# Reading a minibinder interface on 6-pyruvoyl tetrahydrobiopterin synthase

The binder covered a patch of therian 6-pyruvoyl tetrahydrobiopterin synthase comprising the end of a helix, the largely nonpolar loop after it, nearby strands, an acidic stretch and the C-terminal tail. It was a 69-residue minibinder that met this surface with two helices.

Target sequence: TMSTAGSGGRRWARVSRLVSFSASHRLHSNSLSNEENLKLFGKCNNPNGHGHNYKVVVTVHGEIDPVTGMVMNLTELKKYMEEAILKPLDHKNLDLDVPYFTGVVSTTENVAVYIWENLQKLLPVGVLYKVKVYETDNNIVVYKGE

Starting binder: SRRLRRFRREAREYFVPQGRRAWRVIGDPAELYRKMRAGVAQYARYKGVRLSEAQLDAIVQELFLEVLQ

Here is the predicted structure of the unmutated complex.
């Protein structure tokens, strides 16, 4: 049955979904000496590591489907976020359990890049708009794929 | 048509930069093509531009080659 709403296929919207995960890590660069790491990262360089309850907001954009009324099926988006975020990161030590972070410092910026890249492997080009990562309520990174 | 020419120009501006970023991540040409095709098809629907399968592939192929250069 055709929609009687009028504007067929021309409305565009952005849709966000939030997930949370817990992970431990240490801020340490293999390119710096132990003294340089301690000076740069301070208490975040503790060799025993520390943890955060991360929040991640993924924003996609696209047409509002005139039949379903959706930009993207939210069950489908949830599934992509489980694959891209929860499965690789939740309850992990980022540096020891996640191969990507063997050579990349596990800063909030690099976590955002990592999540973006995982999502882009799953989504059509042009659909993924933004990944926003809260390391804490006060430490927030936005990455748009640039 | 003039509408089709405008669409192709707009699609190029929108998809080539994003395609280049996706290329670095995906790293497989067949997969990149498929993801770009899906994206351009959605964009055409958004713009109200009807494309045959052949027109869609022609546009995507053009953009895909530019991304890989």
């Amino acid at each position: 049955t055709m929609s009687t709403a009028g504007s067929g296929g021309r409305r565009w919207a952005r849709v966000s979904r939030l997930v949370s995960f817990s992970a431990s890590h240490r801020l340490h660069s293999n390119s710096l000496s132990n003294e340089e790491n301690l000076k740069l990262f301070g208490k975040c360089n503790n060799p025993n590591g520390h943890g955060h309850n991360y929040k991640v907001v993924v924003t996609v954009h696209g047409e509002i489907d005139p039949v379903t009324g959706m930009v993207m099926n939210l069950t489908e988006l949830k599934k992509y976020m489980e694959e891209a975020i929860l499965k690789p990161l939740d309850h992990k030590n980022l540096d020891l359990d996640v191969p990507y972070f063997t050579g990349v410092v596990s800063t909030t910026e690099n976590v955002a890049v990592y999540i973006w890249e995982n999502l882009q492997k799953l989504l059509p080009v042009g659909v993924l708009y933004k990944v926003k990562v809260y390391e804490t309520d006060n430490n927030i990174v936005v990455y748009k794929g640039e | 048509s003039r509408r089709l020419r405008r669409f192709r120009r707009e699609a190029r501006e929108y998809f080539v930069p994003q395609g280049r970023r996706a290329w670095r991540v995906i790293g497989d040409p067949a997969e990149l093509y498929r993801k770009m095709r899906a994206g351009v098809a959605q964009y055409a629907r958004y713009k109200g531009v009807r494309l045959s399968e052949a027109q869609l592939d022609a546009i995507v192929q053009e953009l895909f080659l530019e991304v890989l250069q």

All structures and outcomes here were computed predictions, with no affinity measured. Each candidate was made from the best design so far and compared with it, and every substitution was in the binder.

## The central loop and its flanks

The first candidate, p.Met36Trp, replaced a helix 2 methionine that rested against target Val125. Our model suggested that it hindered recognition of the target. The variant could not be placed reliably, so its contacts were unknown, but a rigid indole may have been too bulky where flexible methionine had fitted.

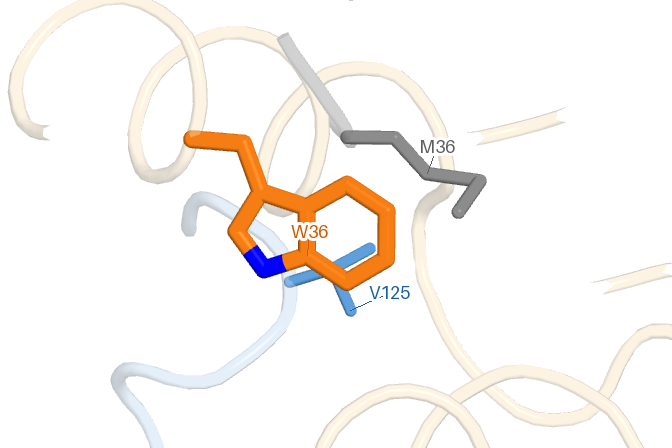
The p.Met36Trp variant is laid onto the earlier design's pose, with the old side chain gray, the new one orange and target Val125 blue. The close-ups each come from a single predicted structure, whose polar contacts are dashed; only those that persist from model to model count as bonds in the text.

Further along helix 2, p.Lys47Ala removed a lysine that only grazed target Arg10. It was expected to leave binding as it was, and was not kept. Alanine made marginal contact with target Arg10 and Glu63, suggesting that the lysine had contributed little.

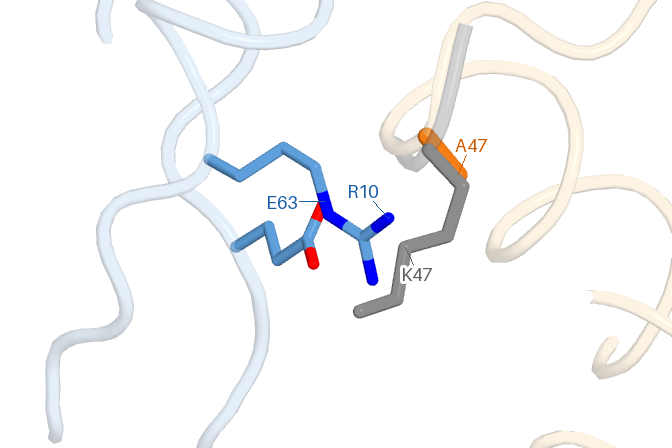
Target Arg10 and Glu63 are shown with p.Lys47Ala, the old binder laid onto the new pose.

In helix 1, p.Val25Ala trimmed a valine lying against target Glu117 and Lys121. Note on this substitution: predicted binding went up, and it was carried forward. Alanine met target Trp116, Glu117 and Gln120, so removing the branched side chain probably let the binder settle more comfortably against the target helix.

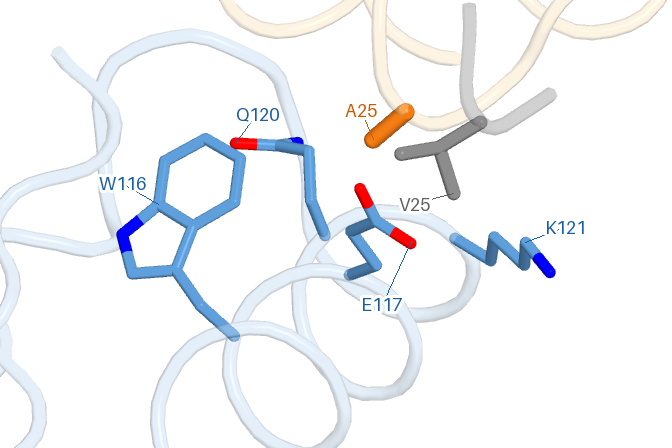
Target Trp116, Glu117, Gln120 and Lys121 are shown around p.Val25Ala.

Next, p.Ala38Phe enlarged a helix 2 alanine that touched target Pro124. Our model suggested poorer recognition. Phenylalanine still met only that proline, so the ring apparently added bulk without finding another partner.

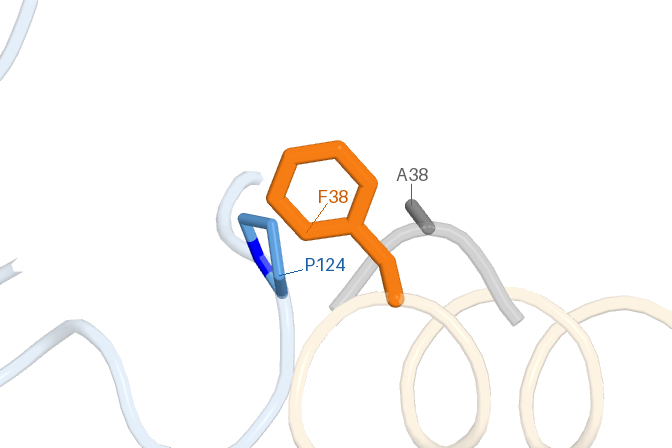
Target Pro124 is shown beside p.Ala38Phe.

The p.Lys35Arg candidate altered a helix 2 lysine that hydrogen-bonded to the backbone of target Lys121, leaned on target Leu122 and Pro124, and shared a backbone-to-backbone hydrogen bond with target Val125. It was expected to weaken binding. Arginine added a bond to the target's Leu122 backbone but lost the proline contact, while binder Tyr43 came away from target Trp12. The lost packing may have outweighed the extra bond in this design.

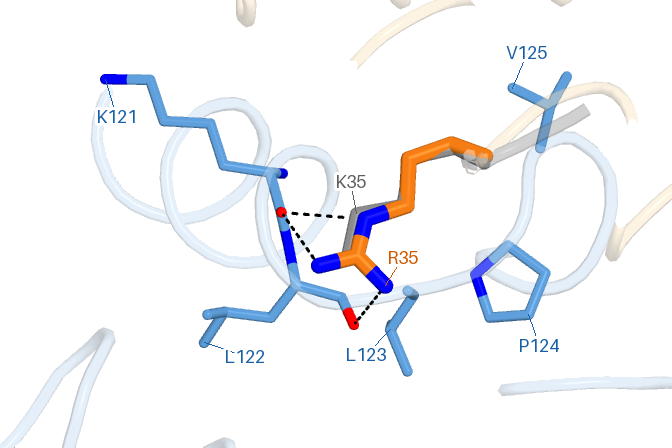
Target Lys121 through Val125 are shown with p.Lys35Arg.

## Helix 1, facing the loop and tail

One candidate combined p.Phe15Asn and p.Arg24Lys in helix 1. The phenylalanine had lain against target Val125, and the arginine had hydrogen-bonded to the backbone of target Gly145 and Glu146. Note on the pair: predicted binding went down. Lysine kept those bonds, whereas asparagine scarcely reached the valine. Lost hydrophobic contact was a plausible cause, though neither substitution was tested alone.

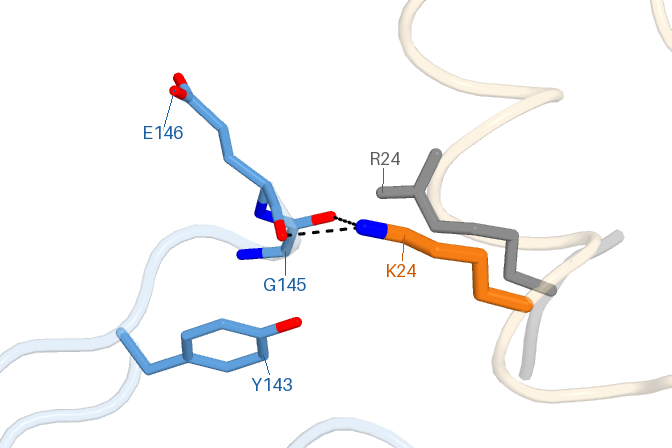
Target Tyr143, Gly145 and Glu146 are shown with p.Arg24Lys.

With p.Ala22Asn, an amide replaced the helix 1 alanine that sat against target Gln120. Our model suggested that this severely hindered recognition. No dependable bound arrangement emerged, so crowding at a close approach between the proteins was only a possible explanation.

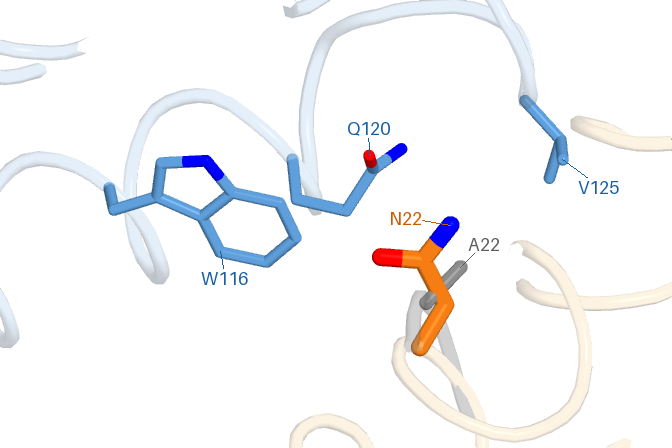
The p.Ala22Asn variant is laid onto the earlier design's pose beside target Trp116, Gln120 and Val125.

The p.Phe15Gln candidate changed only the binder phenylalanine that contacted target Val125. It was expected to weaken binding. Glutamine hardly touched the valine, and new contacts from binder Arg21 to target Trp116 and from binder Tyr46 to the target's Glu63 backbone did not compensate. Both amides tried here probably covered the nonpolar valine less well than an aromatic ring.

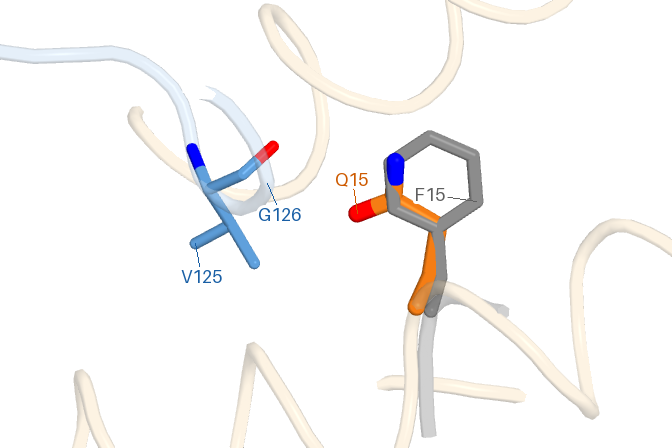
Target Val125 and Gly126 are shown beside p.Phe15Gln.

Earlier in helix 1, p.Glu10Gln neutralized a glutamate that had no consistent target partner. Note on this change: predicted binding stayed put. Glutamine found no lasting contact either, which likely explained the indifference, and glutamate was retained.

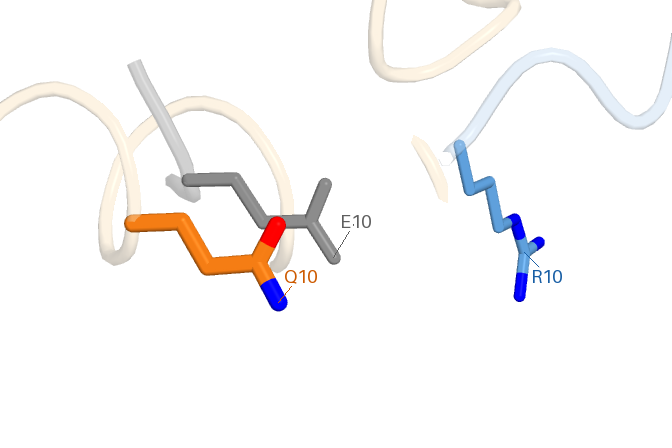
Target Arg10 is shown with p.Glu10Gln.

## From the acidic stretch to the target helix

In helix 2, p.Tyr46Arg replaced a tyrosine resting against target Arg10, Trp12 and Glu63. Our model suggested that it greatly enhanced recognition, and it joined p.Val25Ala in the best design so far.

Arginine formed a salt bridge with target Asp65, lay against that residue and target Pro66, and hydrogen-bonded to the backbone of target Glu63 and Val71. Its positively charged guanidinium group can donate hydrogen bonds in several directions, which probably suited this cluster of carboxylate and carbonyl oxygens. Elsewhere, binder Arg45 gained a salt bridge to target Asp65, and binder Tyr14 and Lys47 settled against target His61 and Glu63, respectively.

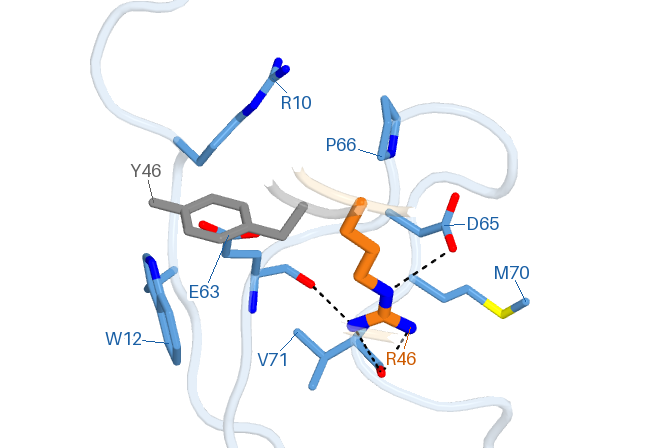
Target Arg10, Trp12, Glu63, Asp65, Pro66 and Val71 are shown around p.Tyr46Arg.

On this background, p.Lys35Arg again replaced the lysine, which bonded to the backbone of target Lys121 and Val125 and touched target Leu122. It was expected to leave binding about the same, and was not adopted. Arginine kept the valine bond, swapped the other for one to the leucine's backbone, and lost the leucine packing. Binder Ile26 gained contact with target Gln120, while binder Tyr14 lost packing against target His61. These trades may have roughly cancelled.

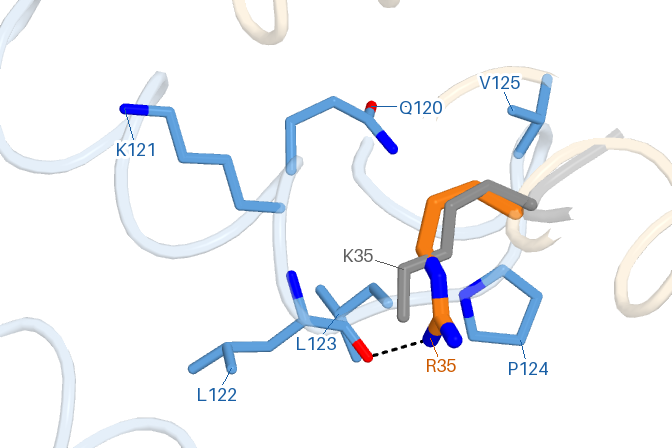
Target Gln120 through Val125 are shown with p.Lys35Arg.

Then p.Ala22Phe put a ring in place of the alanine facing target Gln120. Note on this substitution: predicted binding fell sharply. Phenylalanine reached target Gln120 and Val125, and binder Ile26 also met the glutamine, but binder Met36 lost its hold on the valine. The ring seemingly disrupted existing packing to make room for itself.

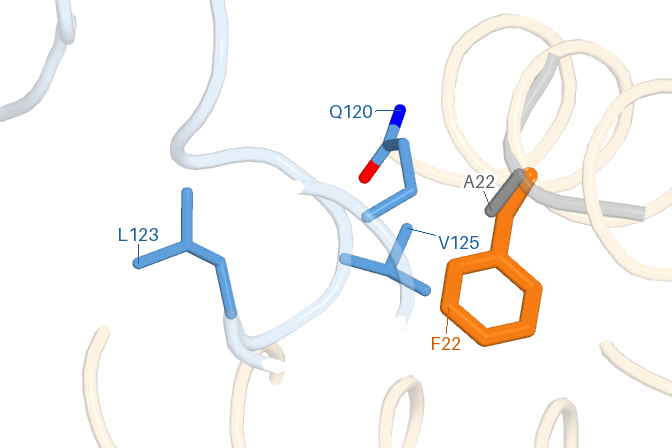
Target Gln120, Leu123 and Val125 are shown around p.Ala22Phe.

Another candidate paired p.Gln18His in helix 1 with p.Lys47Ala in helix 2. The glutamine had touched target Gly126, and the lysine by now lay against target Glu63 and formed a salt bridge with it. Our model suggested enhanced recognition, and both substitutions were carried forward.

Histidine kept the glycine contact, alanine only brushed target Arg10 and Glu63, and binder Tyr14 lost packing against target His61. These contacts did not explain the gain. A flat imidazole might have fitted well over glycine, but histidine was never tested alone, and the lysine's contacts had changed since its earlier neutral replacement.

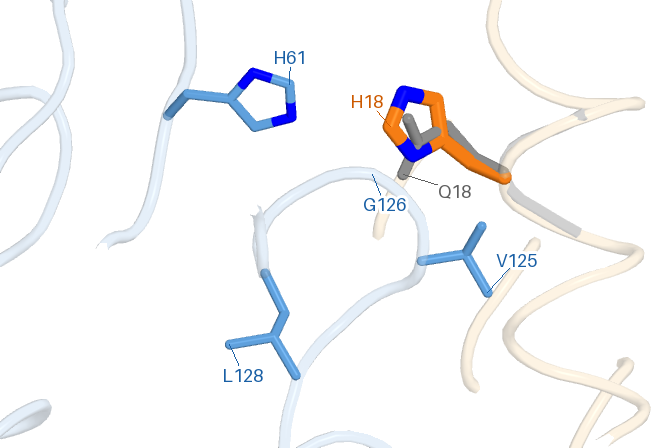
Target His61, Val125, Gly126 and Leu128 are shown around p.Gln18His.

## Side chains across both binder helices

The substitutions p.Ala25His and p.Arg46His came together. The alanine had touched target Glu117 and Gln120, while the arginine held its salt bridge and backbone bonds around target Asp65. The pair was expected to weaken binding substantially.

Binder His25 contacted target Trp116, Glu117 and Tyr143, hydrogen-bonding to that tyrosine and the target's Gly145 backbone, and nearby packing shifted. Binder His46 retained only contact with target Glu63. Being shorter and mostly uncharged, histidine probably could not stand in for arginine, although bulk at binder position 25 could also have hurt.

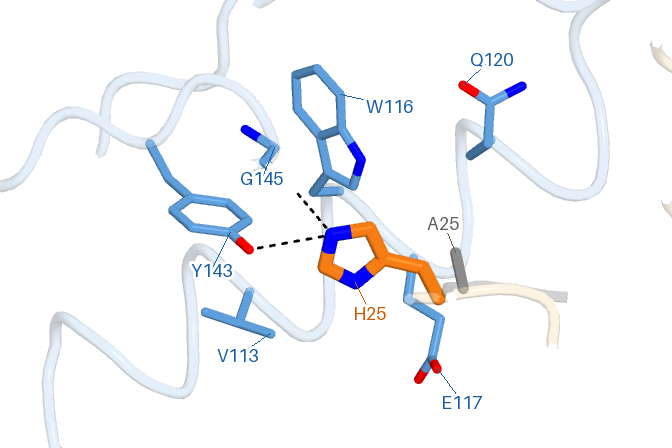
Target Trp116, Glu117, Gln120, Tyr143 and Gly145 are shown around p.Ala25His.

With p.Met36Ala, the methionine against target Val125 was cut back to a methyl group. Note on this truncation: predicted binding dropped steeply. Alanine scarcely reached the valine. Binder Lys35 gained a bond to the target's Leu122 backbone, and binder Arg24 lost one to the target's Glu146 backbone. Taken with the tryptophan result, this implied a need for nonpolar reach without excessive bulk.

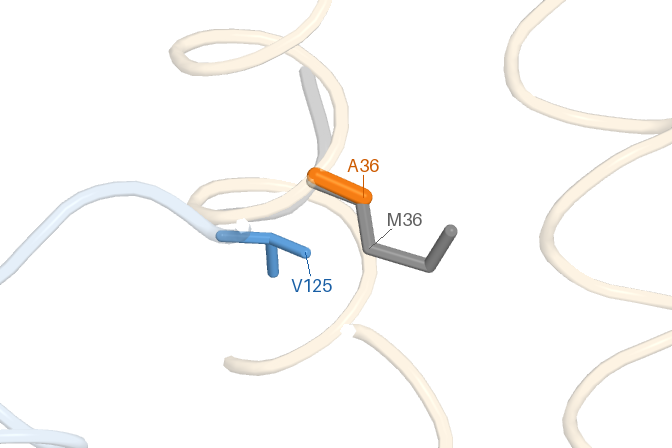
Target Val125 is shown beside p.Met36Ala.

The p.Arg45Asn candidate replaced a helix 2 arginine that formed a salt bridge with target Asp65. Our model suggested little effect on recognition, and arginine stayed. Asparagine only skimmed the aspartate, and binder Arg46 lost contact with target Pro66. The bridge was perhaps dispensable because binder Arg46 already paired with the same aspartate.

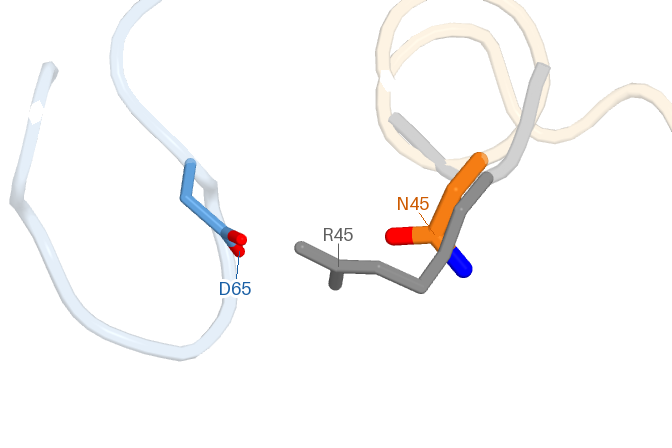
Target Asp65 is shown beside p.Arg45Asn.

Back in helix 1, p.Ala22Val modestly enlarged the alanine against target Gln120. It was expected to weaken binding severely. Valine touched target Gln120 and Val125, but binder Lys35 shifted its packing from target Leu122 to Lys121, binder Ala38 left target Pro124, and binder Arg24 lost its bond to target Glu146. Polar, aromatic and branched replacements had all fared badly, pointing to size as the likely constraint.

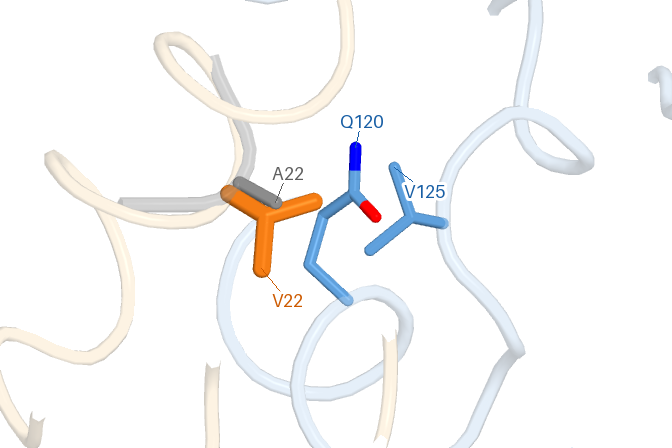
Target Gln120 and Val125 are shown beside p.Ala22Val.

A further candidate joined p.Lys35Arg with p.Arg46Met. The lysine had engaged target Lys121, Leu122 and Val125, and the arginine target Glu63, Asp65, Pro66 and Val71. Note on the combination: predicted binding went down.

Methionine lay against target Glu63 and Asp65 without a salt bridge or hydrogen bonds, while binder Arg35 bonded to the backbone of target Leu122 and Val125. Binder Ile26 gained contact with target Gln120, and binder Tyr14 lost its hydrogen bond to target His61. Losing the polar network at binder position 46 was a plausible cause, but the methionine was not tested separately.

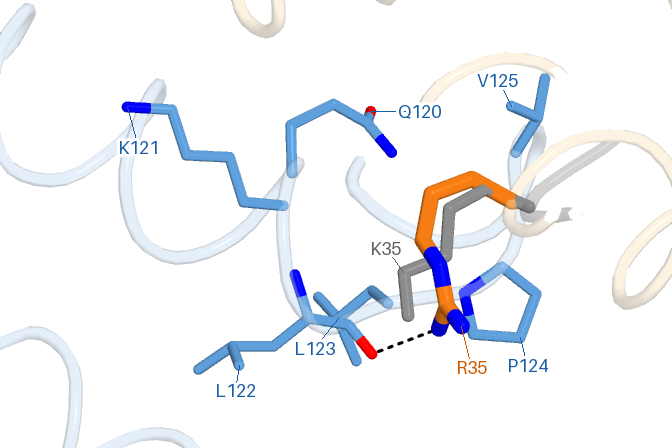
Target Gln120 through Val125 are shown around p.Lys35Arg.

The substitution p.Ala47Tyr enlarged an alanine in marginal contact with target Arg10 and Glu63. Our model suggested essentially unchanged recognition, so alanine remained. Tyrosine rested against target Arg10, apparently too peripheral a contact to matter much.

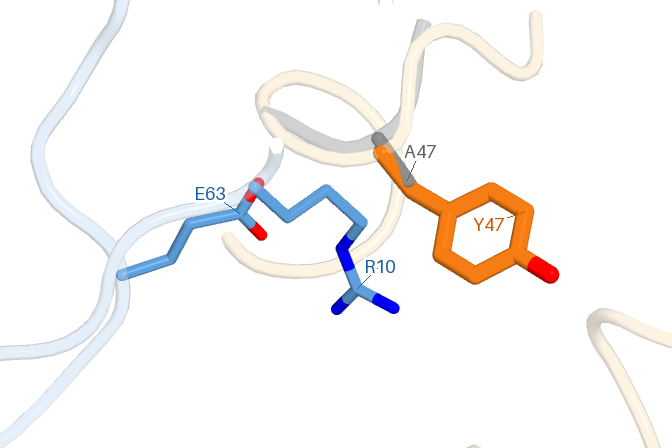
Target Arg10 and Glu63 are shown beside p.Ala47Tyr.

## The interface as a whole

The best design overall carried p.Gln18His, p.Val25Ala, p.Tyr46Arg and p.Lys47Ala. It was predicted to bind far better than the starting binder, with a confidently modelled interface.

Final binder: SRRLRRFRREAREYFVPHGRRAWRAIGDPAELYRKMRAGVAQYARRAGVRLSEAQLDAIVQELFLEVLQ

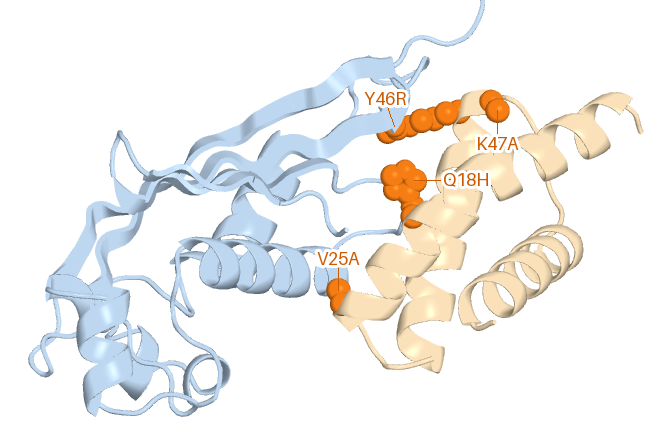
The final complex is shown with the target pale blue, the binder pale orange and the side chains that differ from the start as orange spheres.

The predictions favored nonpolar cover for target Val125, supplied by binder Phe15 and Met36, and an arginine at binder position 46 to engage target Asp65 and nearby backbone oxygens. Against the target helix, they favored alanine at binder positions 22 and 25. Lysine was the safer choice at binder position 35, and binder His18 was supported only together with Ala47. Binder Tyr14 bonded to target His61 and Gly126, and binder Arg21 and Arg24 met the target's tail, though none was changed alone.

Binder positions 10, 45 and 47 tolerated the substitutions tried. The predictions argued against enlarging binder Ala22, putting a ring at Ala38, making Phe15 polar, or making Met36 much larger or smaller, and both candidates that gave up Arg46 fared worse. Overall, they favored side chains sized to the available space, since new contacts often came at the cost of existing ones.